The target is VapC, a bacterial ribonuclease, and the sequence used here may be a single domain of the protein. The binding site lies mostly on helices, with contributions from loops and a strand. The binder is a nanobody of 118 residues.

Target sequence: MIFIDTSAFLAIENRRDAYHKQALAYRDTILQSGLGLITTDYVLDESYTIIRLRAGHAVAVQFGEDIRASRIIQIEYMTSELLEEAWRIFKSFADKEFSFTDCTSFALMEYLHIDTAFTFDGHFSQYGKFIVRP

Starting nanobody: QVQLQESGGGLVQPGGSLRLSCIASGRISDIYTMGWFRQVPGKERTFVSGIIWDDGDTYYVNSVKGRFTISRDRAKNTVYLQMNSLKPEDTAVYYCAAITGLLGRVYWGQGTQVTVSS

Folding the sequences together gives this model.
Amino acid sequence: MIFIDTSAFLAIENRRDAYHKQALAYRDTILQSGLGLITTDYVLDESYTIIRLRAGHAVAVQFGEDIRASRIIQIEYMTSELLEEAWRIFKSFADKEFSFTDCTSFALMEYLHIDTAFTFDGHFSQYGKFIVRP
Amino acid sequence: QVQLQESGGGLVQPGGSLRLSCIASGRISDIYTMGWFRQVPGKERTFVSGIIWDDGDTYYVNSVKGRFTISRDRAKNTVYLQMNSLKPEDTAVYYCAAITGLLGRVYWGQGTQVTVSS
């Protein structure tokens, strides 16, 4: 399983994203490998909001329909336990600019022993526990 | 619902060229990207090149940039891979792929053998 975050979704969705081609190439590598993708409801919330603001309601709805129809993406919903761990992480890194959504992603990845993130967000590298791809 | 048929493989000398073709049929309206993958026996299938179907924009693995060119003919529902300056390490079975939506389903062709040998 590979974790996918907001920055990767945005790169895939927007043809004008600076990382669009890199994101498609890595997506294609994952698809052929038989590895699944995992994300969270918090990541999707952030993704829908940003896509709606940048590209409009219709584009955001189509993105959501694609995610819901996908057979390769697993969506994990935040539990109270995971949110408490995310809060602990959020408090622990005063010197980093981690969003709370980043912290929920880190908490889930540690909980499920997922070591690799599909992301263009430097925060996943800064956390220091994960392999960042591409 | 998408059927893919590759052709154009064969035996070629190092430095030579081949052109692969892949014809798509069936429910093709949902295709977002098409591309080529390759597989050496005993190893996993690896990405080679892709093309965004509606605008023709292309992307490549670094090892083939400048040597391979992916293109498409929308009227024939066909994607091509022009392979120039072929090396022995390019020897593999080449598979056509079609990907529906942004993170949708992958459909595969049967593969075509490319052999680069002196």

Residues are numbered sequentially along each chain, not by an antibody scheme. All structures and effects on binding come from computer modelling, and none has been measured.

At the start, the nanobody's CDR2 and several framework residues lie along the target helix that runs from Lys21 to Gln32. CDR1 touches the same helix, while CDR3 reaches toward the target's Phe9, Ile12 and Ile73. Each variant is made from the running best, initially the starting nanobody, and compared with it. Changes are always in the binder.

## Variant 1: Ile99Ala

Ile99 in CDR3 packs against the target's Leu31. What happens when it is cut back to alanine?

Prediction: Affinity is lower, and the model cannot place the nanobody with confidence. A methyl group probably falls short of Leu31, giving up a hydrophobic contact. The starting design remains the running best.

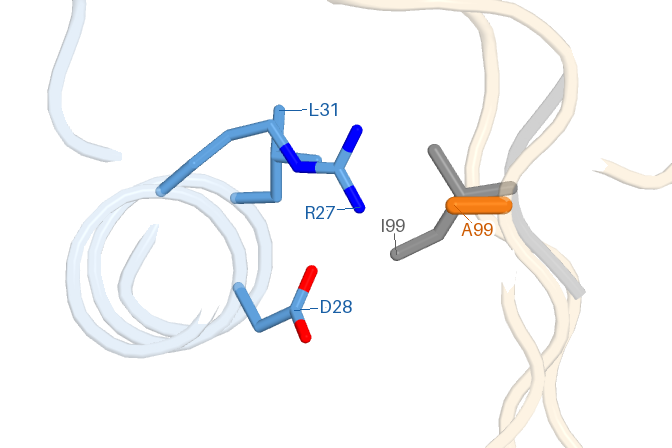
Ile99Ala near the target's Arg27, Asp28 and Leu31, with the old side chain gray, the new one orange and target residues blue. Only one of the repeated predictions is pictured each time, with dashes for its possible hydrogen bonds; only those that persist from model to model count as bonds in the text.

## Variant 2: Tyr32Arg+Asp55Trp+Asp57Asn

Tyr32 in CDR1 rests on the target's Leu24. In CDR2, Asp55 forms a salt bridge with the target's Arg15, and Asp57 forms one with Lys21. How does replacing all three affect binding?

Prediction: The combination is predicted to be very harmful and is dropped. No reliable complex emerges. Removing two acids and adding an arginine plausibly suits this basic patch poorly, though the three effects cannot be separated.

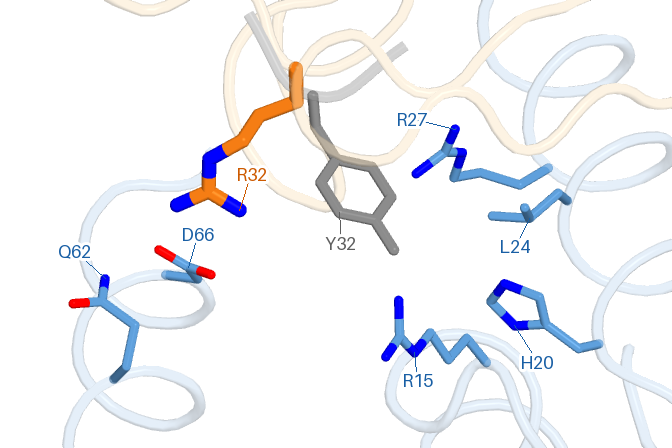
Tyr32Arg, with target residues including Arg15, His20, Leu24 and Arg27.

## Variant 3: Thr33Ser+Asp54Pro+Ile99Arg

The binder's Thr33 hydrogen-bonds to the target's Arg27, Asp54 pairs with Arg15, and Ile99 touches Leu31. What do serine, proline and arginine do in their places?

Prediction: Predicted affinity is far lower, with no dependable binding pose, so the starting design stays. Proline cannot form the salt bridge, and arginine brings charge to a hydrophobic contact. Either could contribute, as could the serine.

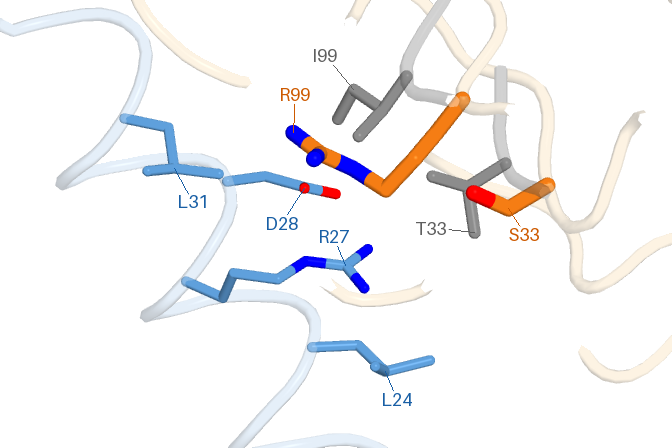
Ile99Arg and Thr33Ser beside the target's Leu24, Arg27, Asp28 and Leu31.

## Variant 4: Arg105Pro

Arg105 sits in CDR3 and makes no lasting contact with the target. Does a proline here matter?

Prediction: The change is predicted to be highly beneficial, and this variant becomes the running best. Pro105 makes no lasting contact either, and the binder's Leu103 even loses its packing on the target's Phe9 and Ile73, so the contacts do not explain the gain. Proline restricts backbone rotation and may hold CDR3 in a useful shape.

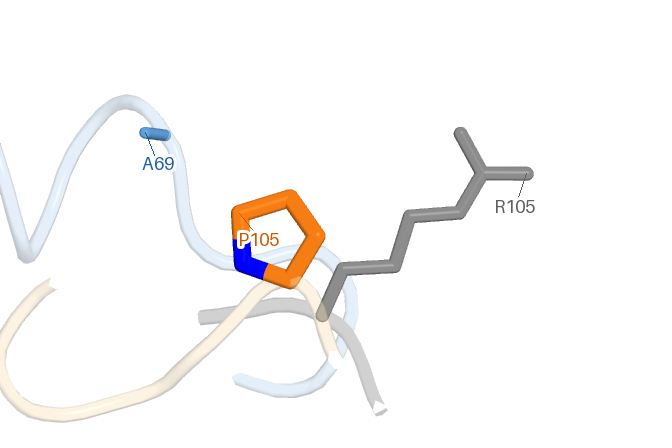
Arg105Pro near the target's Ala69.

## Variant 5: Tyr59Gly+Gly101Ile

Tyr59 in CDR2 lies across the target's Lys21, Leu24, Ala25 and Asp28, and hydrogen-bonds to Asp28. Gly101 in CDR3 only grazes Arg27 and Asp66. What follows from removing one side chain and adding another?

Prediction: Modelled affinity is much lower, the pose is uncertain, and neither change is kept. Glycine offers nothing to replace the ring's broad contact with the helix, a likely cost. Isoleucine may also crowd CDR3.

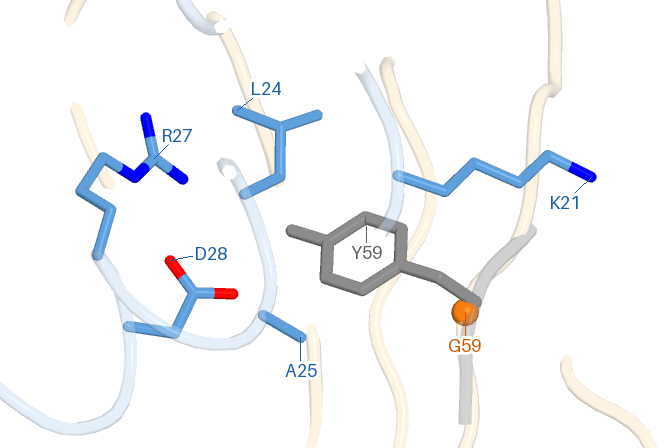
Tyr59Gly, laid onto the earlier design's pose, with the target's Lys21, Leu24, Ala25 and Asp28.

## Variant 6: Thr100Ser

Thr100 in CDR3 has no steady partner on the target. What is the effect of removing its methyl group?

Prediction: The change is predicted to be neutral, and the running best keeps threonine. Ser100 also stays clear of the target, while the binder's Leu103 picks up packing on the target's Ser70. The methyl group seems to contribute little.

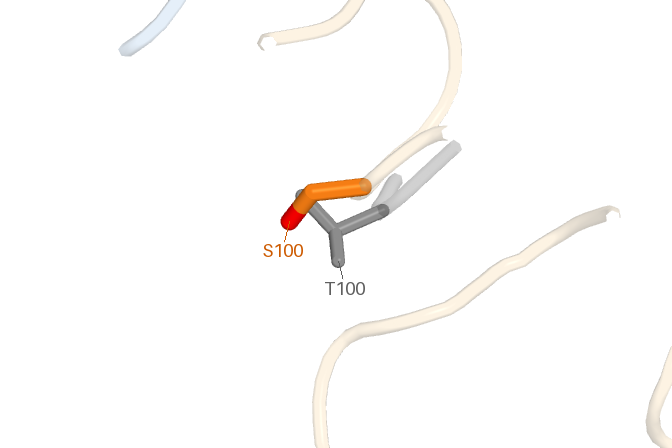
Thr100Ser, with no target residue close enough to be drawn.

## Variant 7: Gly104Asp

Gly104 in CDR3 brushes the target's Leu31. How does aspartate fare here?

Prediction: This single change is predicted to be strongly deleterious, leaving no trustworthy pose, and glycine is retained. Glycine allows backbone angles that other residues find costly, and the loop may need them just before Pro105. A charge near Leu31 could also be unfavorable.

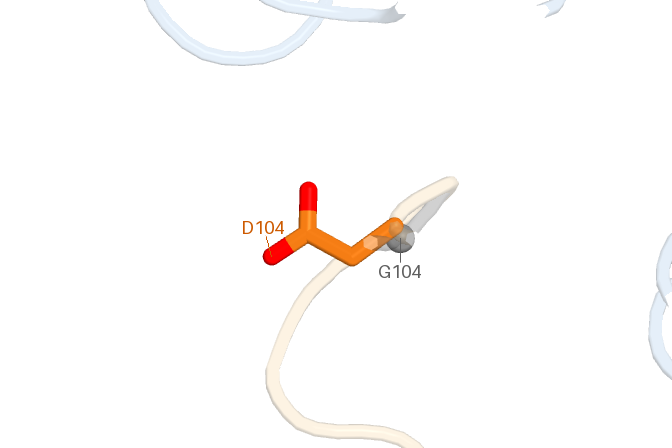
Gly104Asp, with no target residue near enough to appear.

## Variant 8: Ile52Val+Thr58Ile+Tyr59Arg

All three positions are in CDR2. Ile52 touches the target's Leu24, the backbone of Thr58 hydrogen-bonds to Lys21, and Tyr59 covers the helix from Lys21 to Asp28. What does this set do?

Prediction: Computed affinity is far lower, and the running best is unchanged. The model settles on no convincing complex. Arginine could in principle pair with Asp28, but it lacks tyrosine's aromatic face and would lie near Lys21 and Arg27. That is a plausible cause, although no change is isolated.

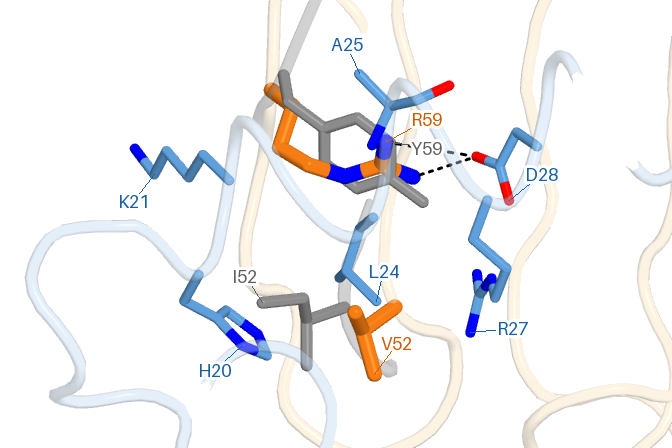
Tyr59Arg and Ile52Val against the target's Lys21, Leu24, Arg27 and Asp28.

## Variant 9: Tyr32His+Leu103Phe

In the running best, Tyr32 hydrogen-bonds to the backbone of the target's Ile12. Leu103 packs against Arg27 and makes a backbone hydrogen bond to Ser70. What happens with histidine and phenylalanine?

Prediction: Predicted affinity is higher, and both changes enter the running best. His32 only skims Arg27. Phe103 keeps the bond to Ser70 and nestles among the target's Phe9, Ile12, Phe63, Asp66, Ile67 and Ile73, while the binder's Leu102 loses contact with Phe63. The ring appears to fill a largely hydrophobic pocket, but this pair alone cannot assign the credit.

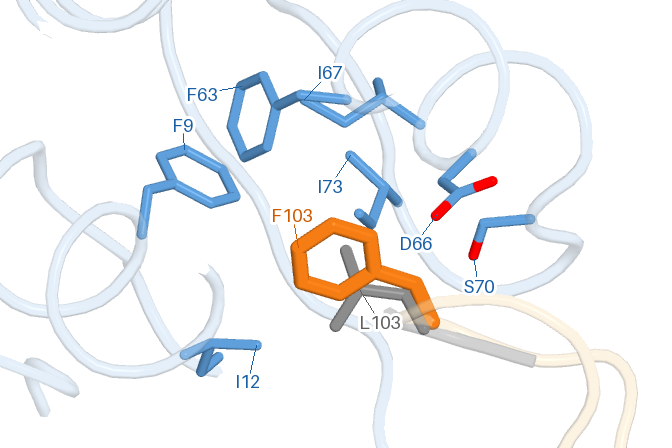
Leu103Phe among the target's Phe9, Ile12, Phe63, Ile67 and Ile73.

## Variant 10: Phe103Leu

Phe103 occupies that pocket and bonds through its backbone to the target's Ser70. What if it returns to leucine while His32 stays?

Prediction: The reversal is predicted to be harmful, so Phe103 remains. Leucine packs only on Arg27 and Ile73 and lacks the Ser70 bond. Since only one residue differs, this comparison supports phenylalanine itself, probably because its larger ring fills the pocket more completely.

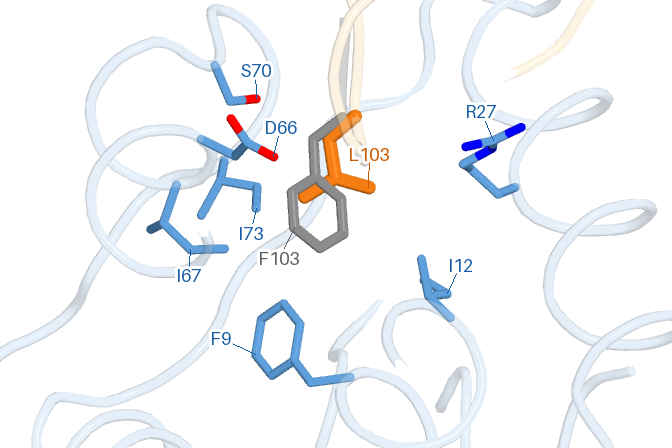
Phe103Leu with the target's Phe9, Ile12, Arg27, Ser70 and Ile73.

## Variant 11: Leu102Pro

Leu102 in CDR3 packs against the target's Ile12, Glu13 and Asp66, and its backbone hydrogen-bonds to Arg27 and Asp66. How does proline compare?

Prediction: Modelled affinity is lower, and leucine stays. Pro102 keeps the Arg27 bond and touches Asp66, but loses Ile12, Glu13 and the Asp66 bond, consistent with its short reach and missing backbone NH. The disturbance seems to spread, as the binder's Phe103 loses its Ile12 contact and Ser70 bond, and Ile99 loses contact with Arg27.

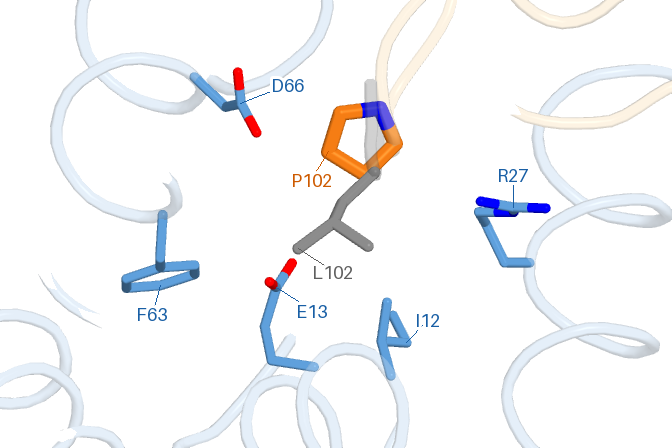
Leu102Pro beside the target's Ile12, Glu13, Arg27 and Asp66.

## Variant 12: Ile52Trp+Asp57Ile+Phe103Tyr

The binder's Ile52 contacts the target's Leu24, Asp57 pairs with Lys21, and Phe103 sits in the pocket. What comes of changing these together?

Prediction: The set is predicted to be very deleterious and is discarded. Trp52 touches His20 and Leu24, and Ile57 touches Arg15 and His20, but the salt bridge is gone. Tyr103 loses Phe63 and the Ser70 bond, and the binder's Leu102 loses Glu13 and its Asp66 bond. The added packing may not repay the lost charge pair and the cost of a hydroxyl in a nonpolar pocket.

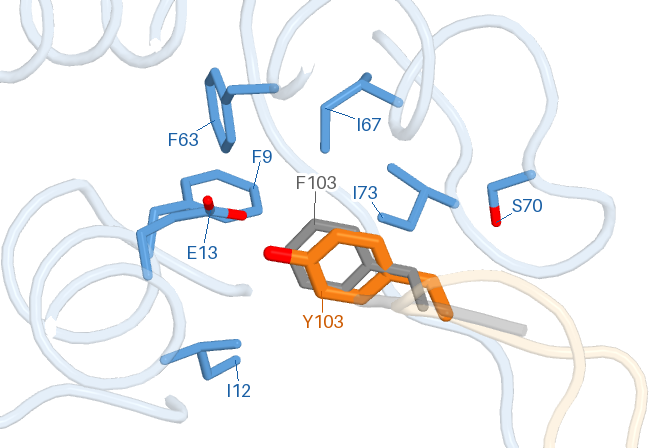
Phe103Tyr among the target's Phe9, Ile12, Phe63, Ile67 and Ser70.

## Variant 13: Tyr59His+Phe103Ile

Tyr59 spans the target helix from Lys21 to Asp28, and Phe103 reaches Phe9, Phe63 and their neighbors. What is the result with histidine and isoleucine?

Prediction: Affinity is expected to be much lower, and the variant is set aside without a credible pose. Histidine is shorter and more polar than tyrosine, and isoleucine, like leucine, probably underfills the pocket. Two broad contacts may be weakened at once.

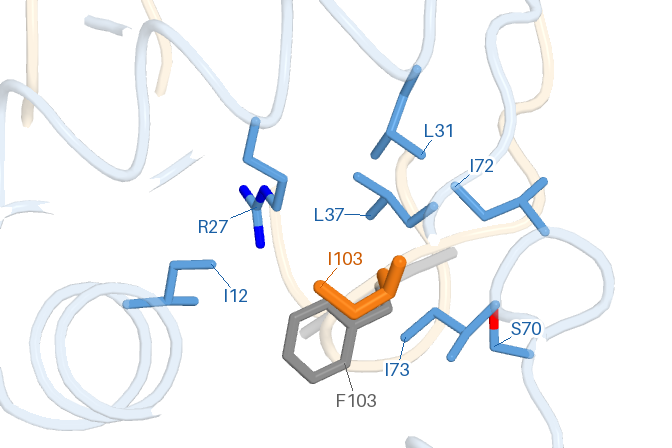
Phe103Ile with target residues including Ile12, Arg27, Ser70 and Ile73.

## Variant 14: Ile52Ser+Leu102Arg+Val106Tyr

Ile52 rests on the target's Leu24, Leu102 lies against Ile12, Glu13 and Asp66, and Val106 in CDR3 touches Leu31. How do three more polar side chains perform?

Prediction: Predicted affinity is far lower, so none is carried forward. Yet Arg102 forms salt bridges with Glu13 and Asp66, and Tyr106 hydrogen-bonds to Asp28 while packing on Leu31 and Gln32. The binder's Asp57 switches from Lys21 to Arg15. Ser52 scarcely reaches Leu24, and position 102 no longer covers Ile12. Polar groups must shed water to bind, so the new bonds may not offset the lost hydrophobic packing.

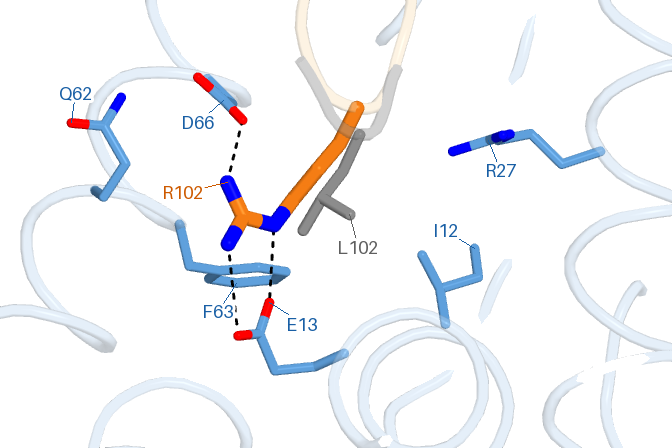
Leu102Arg near the target's Ile12, Glu13, Phe63 and Asp66.

## Variant 15: Tyr59Leu+Gly101Val

Tyr59 packs along the target helix and bonds to Asp28, while Gly101 lightly touches Arg27 and Asp66. What do two aliphatic residues do here?

Prediction: Together they are predicted to be highly harmful, the binding pose is unresolved, and the running best stands. Leucine has neither a flat ring nor a hydroxyl for Asp28, which suggests that hydrophobicity alone is insufficient at position 59. Valine may share the blame.

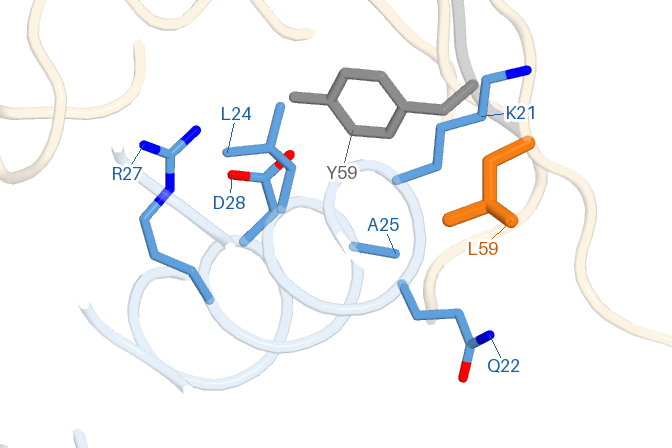
Tyr59Leu against the target's Lys21, Leu24, Ala25 and Asp28.

## Variant 16: Tyr59Leu+Ile99Arg+Phe103Ile

Tyr59 lies on the target helix, Ile99 packs against Arg27 and Leu31, and Phe103 fills the pocket. What is the combined effect of replacing them?

Prediction: Computed affinity is much lower, with no well-defined complex, and all three changes are dropped. Each has already appeared in an unfavorable combination, though never alone. Losing two aromatic rings and placing a positive charge near the target's Arg27 could all contribute.

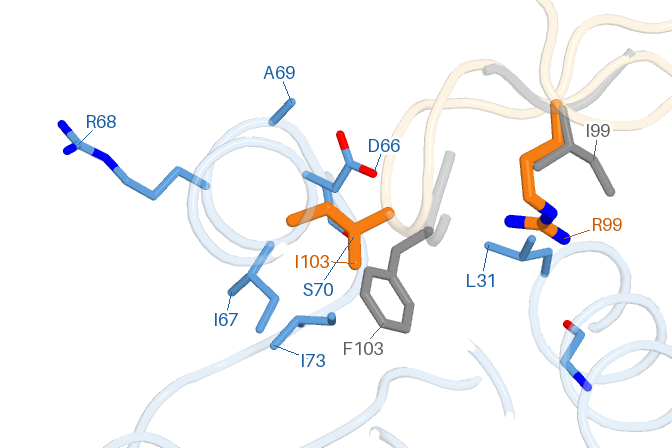
Phe103Ile and Ile99Arg, laid onto the earlier design's pose, with target residues including Arg27, Leu31, Ile67 and Ile73.

## Variant 17: Gly101Val+Leu102Lys

Gly101 just reaches the target's Arg27 and Asp66, and Leu102 contacts Ile12 and the acids Glu13 and Asp66. How do valine and lysine fare?

Prediction: The pair is predicted to be deleterious and is not adopted. Val101 grazes Asp66 and Ala69. Lys102 forms salt bridges with both acids but loses Ile12 and the backbone bond to Asp66, while the binder's Phe103 loses Phe63 and its Ser70 bond. As with arginine, charge pairing may be a poor exchange for leucine's fit. Val101 still permits a pose here, hinting that Tyr59Leu is the larger problem in variant 15.

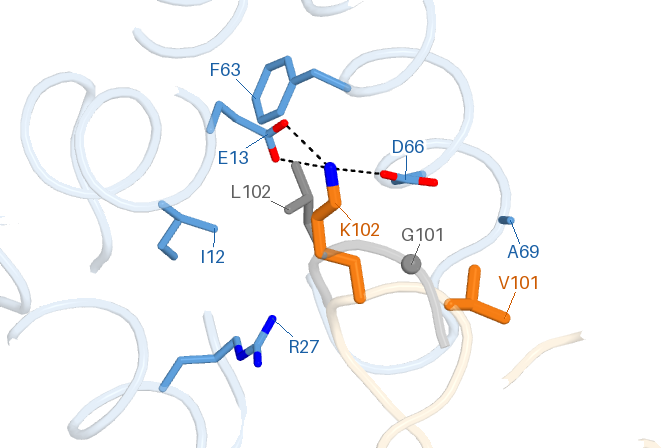
Leu102Lys and Gly101Val near the target's Ile12, Glu13, Asp66 and Ala69.

## Variant 18: Asp30Gly+Ile52Val+Val106Met

Asp30 in CDR1 has no stable target contact, Ile52 packs against the target's Leu24, and Val106 against Leu31. What do these three changes bring?

Prediction: Modelled affinity is higher, making this the running best. Gly30 remains out of contact, Val52 only brushes Leu24, and Met106 reaches both Leu31 and Gln32. The binder's Asp57 trades Lys21 for Arg15. Methionine's longer, flexible side chain may cover the helix better, but no change is isolated. Val52 is evidently tolerated, which points toward the other two changes in variant 8.

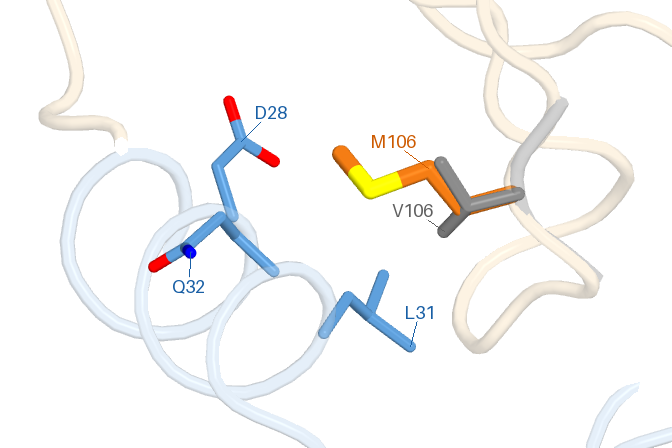
Val106Met beside the target's Asp28, Leu31 and Gln32.

## What the predictions favor

The best design overall is variant 18, carrying Asp30Gly+Tyr32His+Ile52Val+Leu103Phe+Arg105Pro+Val106Met. Its interface is modelled with confidence, and its predicted affinity is far higher than that of the starting nanobody.

Final nanobody: QVQLQESGGGLVQPGGSLRLSCIASGRISGIHTMGWFRQVPGKERTFVSGIVWDDGDTYYVNSVKGRFTISRDRAKNTVYLQMNSLKPEDTAVYYCAAITGLFGPMYWGQGTQVTVSS

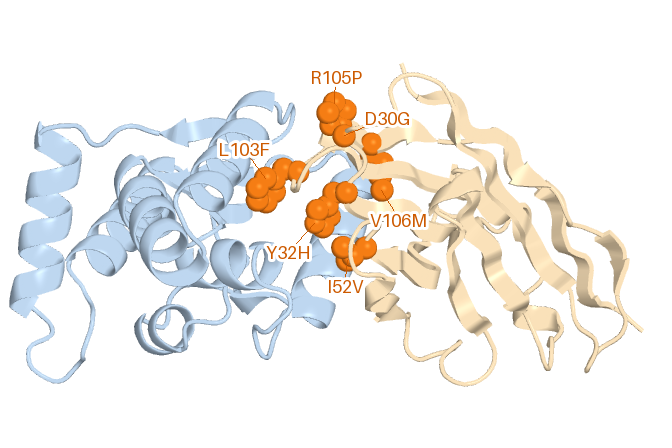
The whole final complex, with the target pale blue, the binder pale orange and side chains that differ from the start as orange spheres.

The predictions favor a CDR3 with phenylalanine at 103, filling the pocket formed by the target's Phe9, Ile12, Phe63, Ile67 and Ile73. They favor leucine at 102, covering Ile12 while its backbone bonds to Arg27 and Asp66. Proline at 105 and glycine at 104 are also preferred, probably for loop shape.

Along the target helix, the favored binder keeps Tyr59 for its ring and its hydrogen bonds to Arg27 and Asp28, with hydrophobic Ile99 and Met106 against Leu31. Its Asp55 and Asp57 face the target's Arg15. The binder's Thr33 bonds to Arg27, and the framework residues Phe37, Arg45, Phe47 and Trp108, which no variant tests, complete the contact around Ala25, Asp28 and Gln32.

Single changes argue against alanine at 99, proline at 102, leucine at 103 and aspartate at 104. With less certainty, since the evidence comes from combinations, the predictions also disfavor replacing Tyr59, removing the CDR2 acids, enlarging Gly101, putting tyrosine or isoleucine at 103, and placing a positive charge at 99 or 102.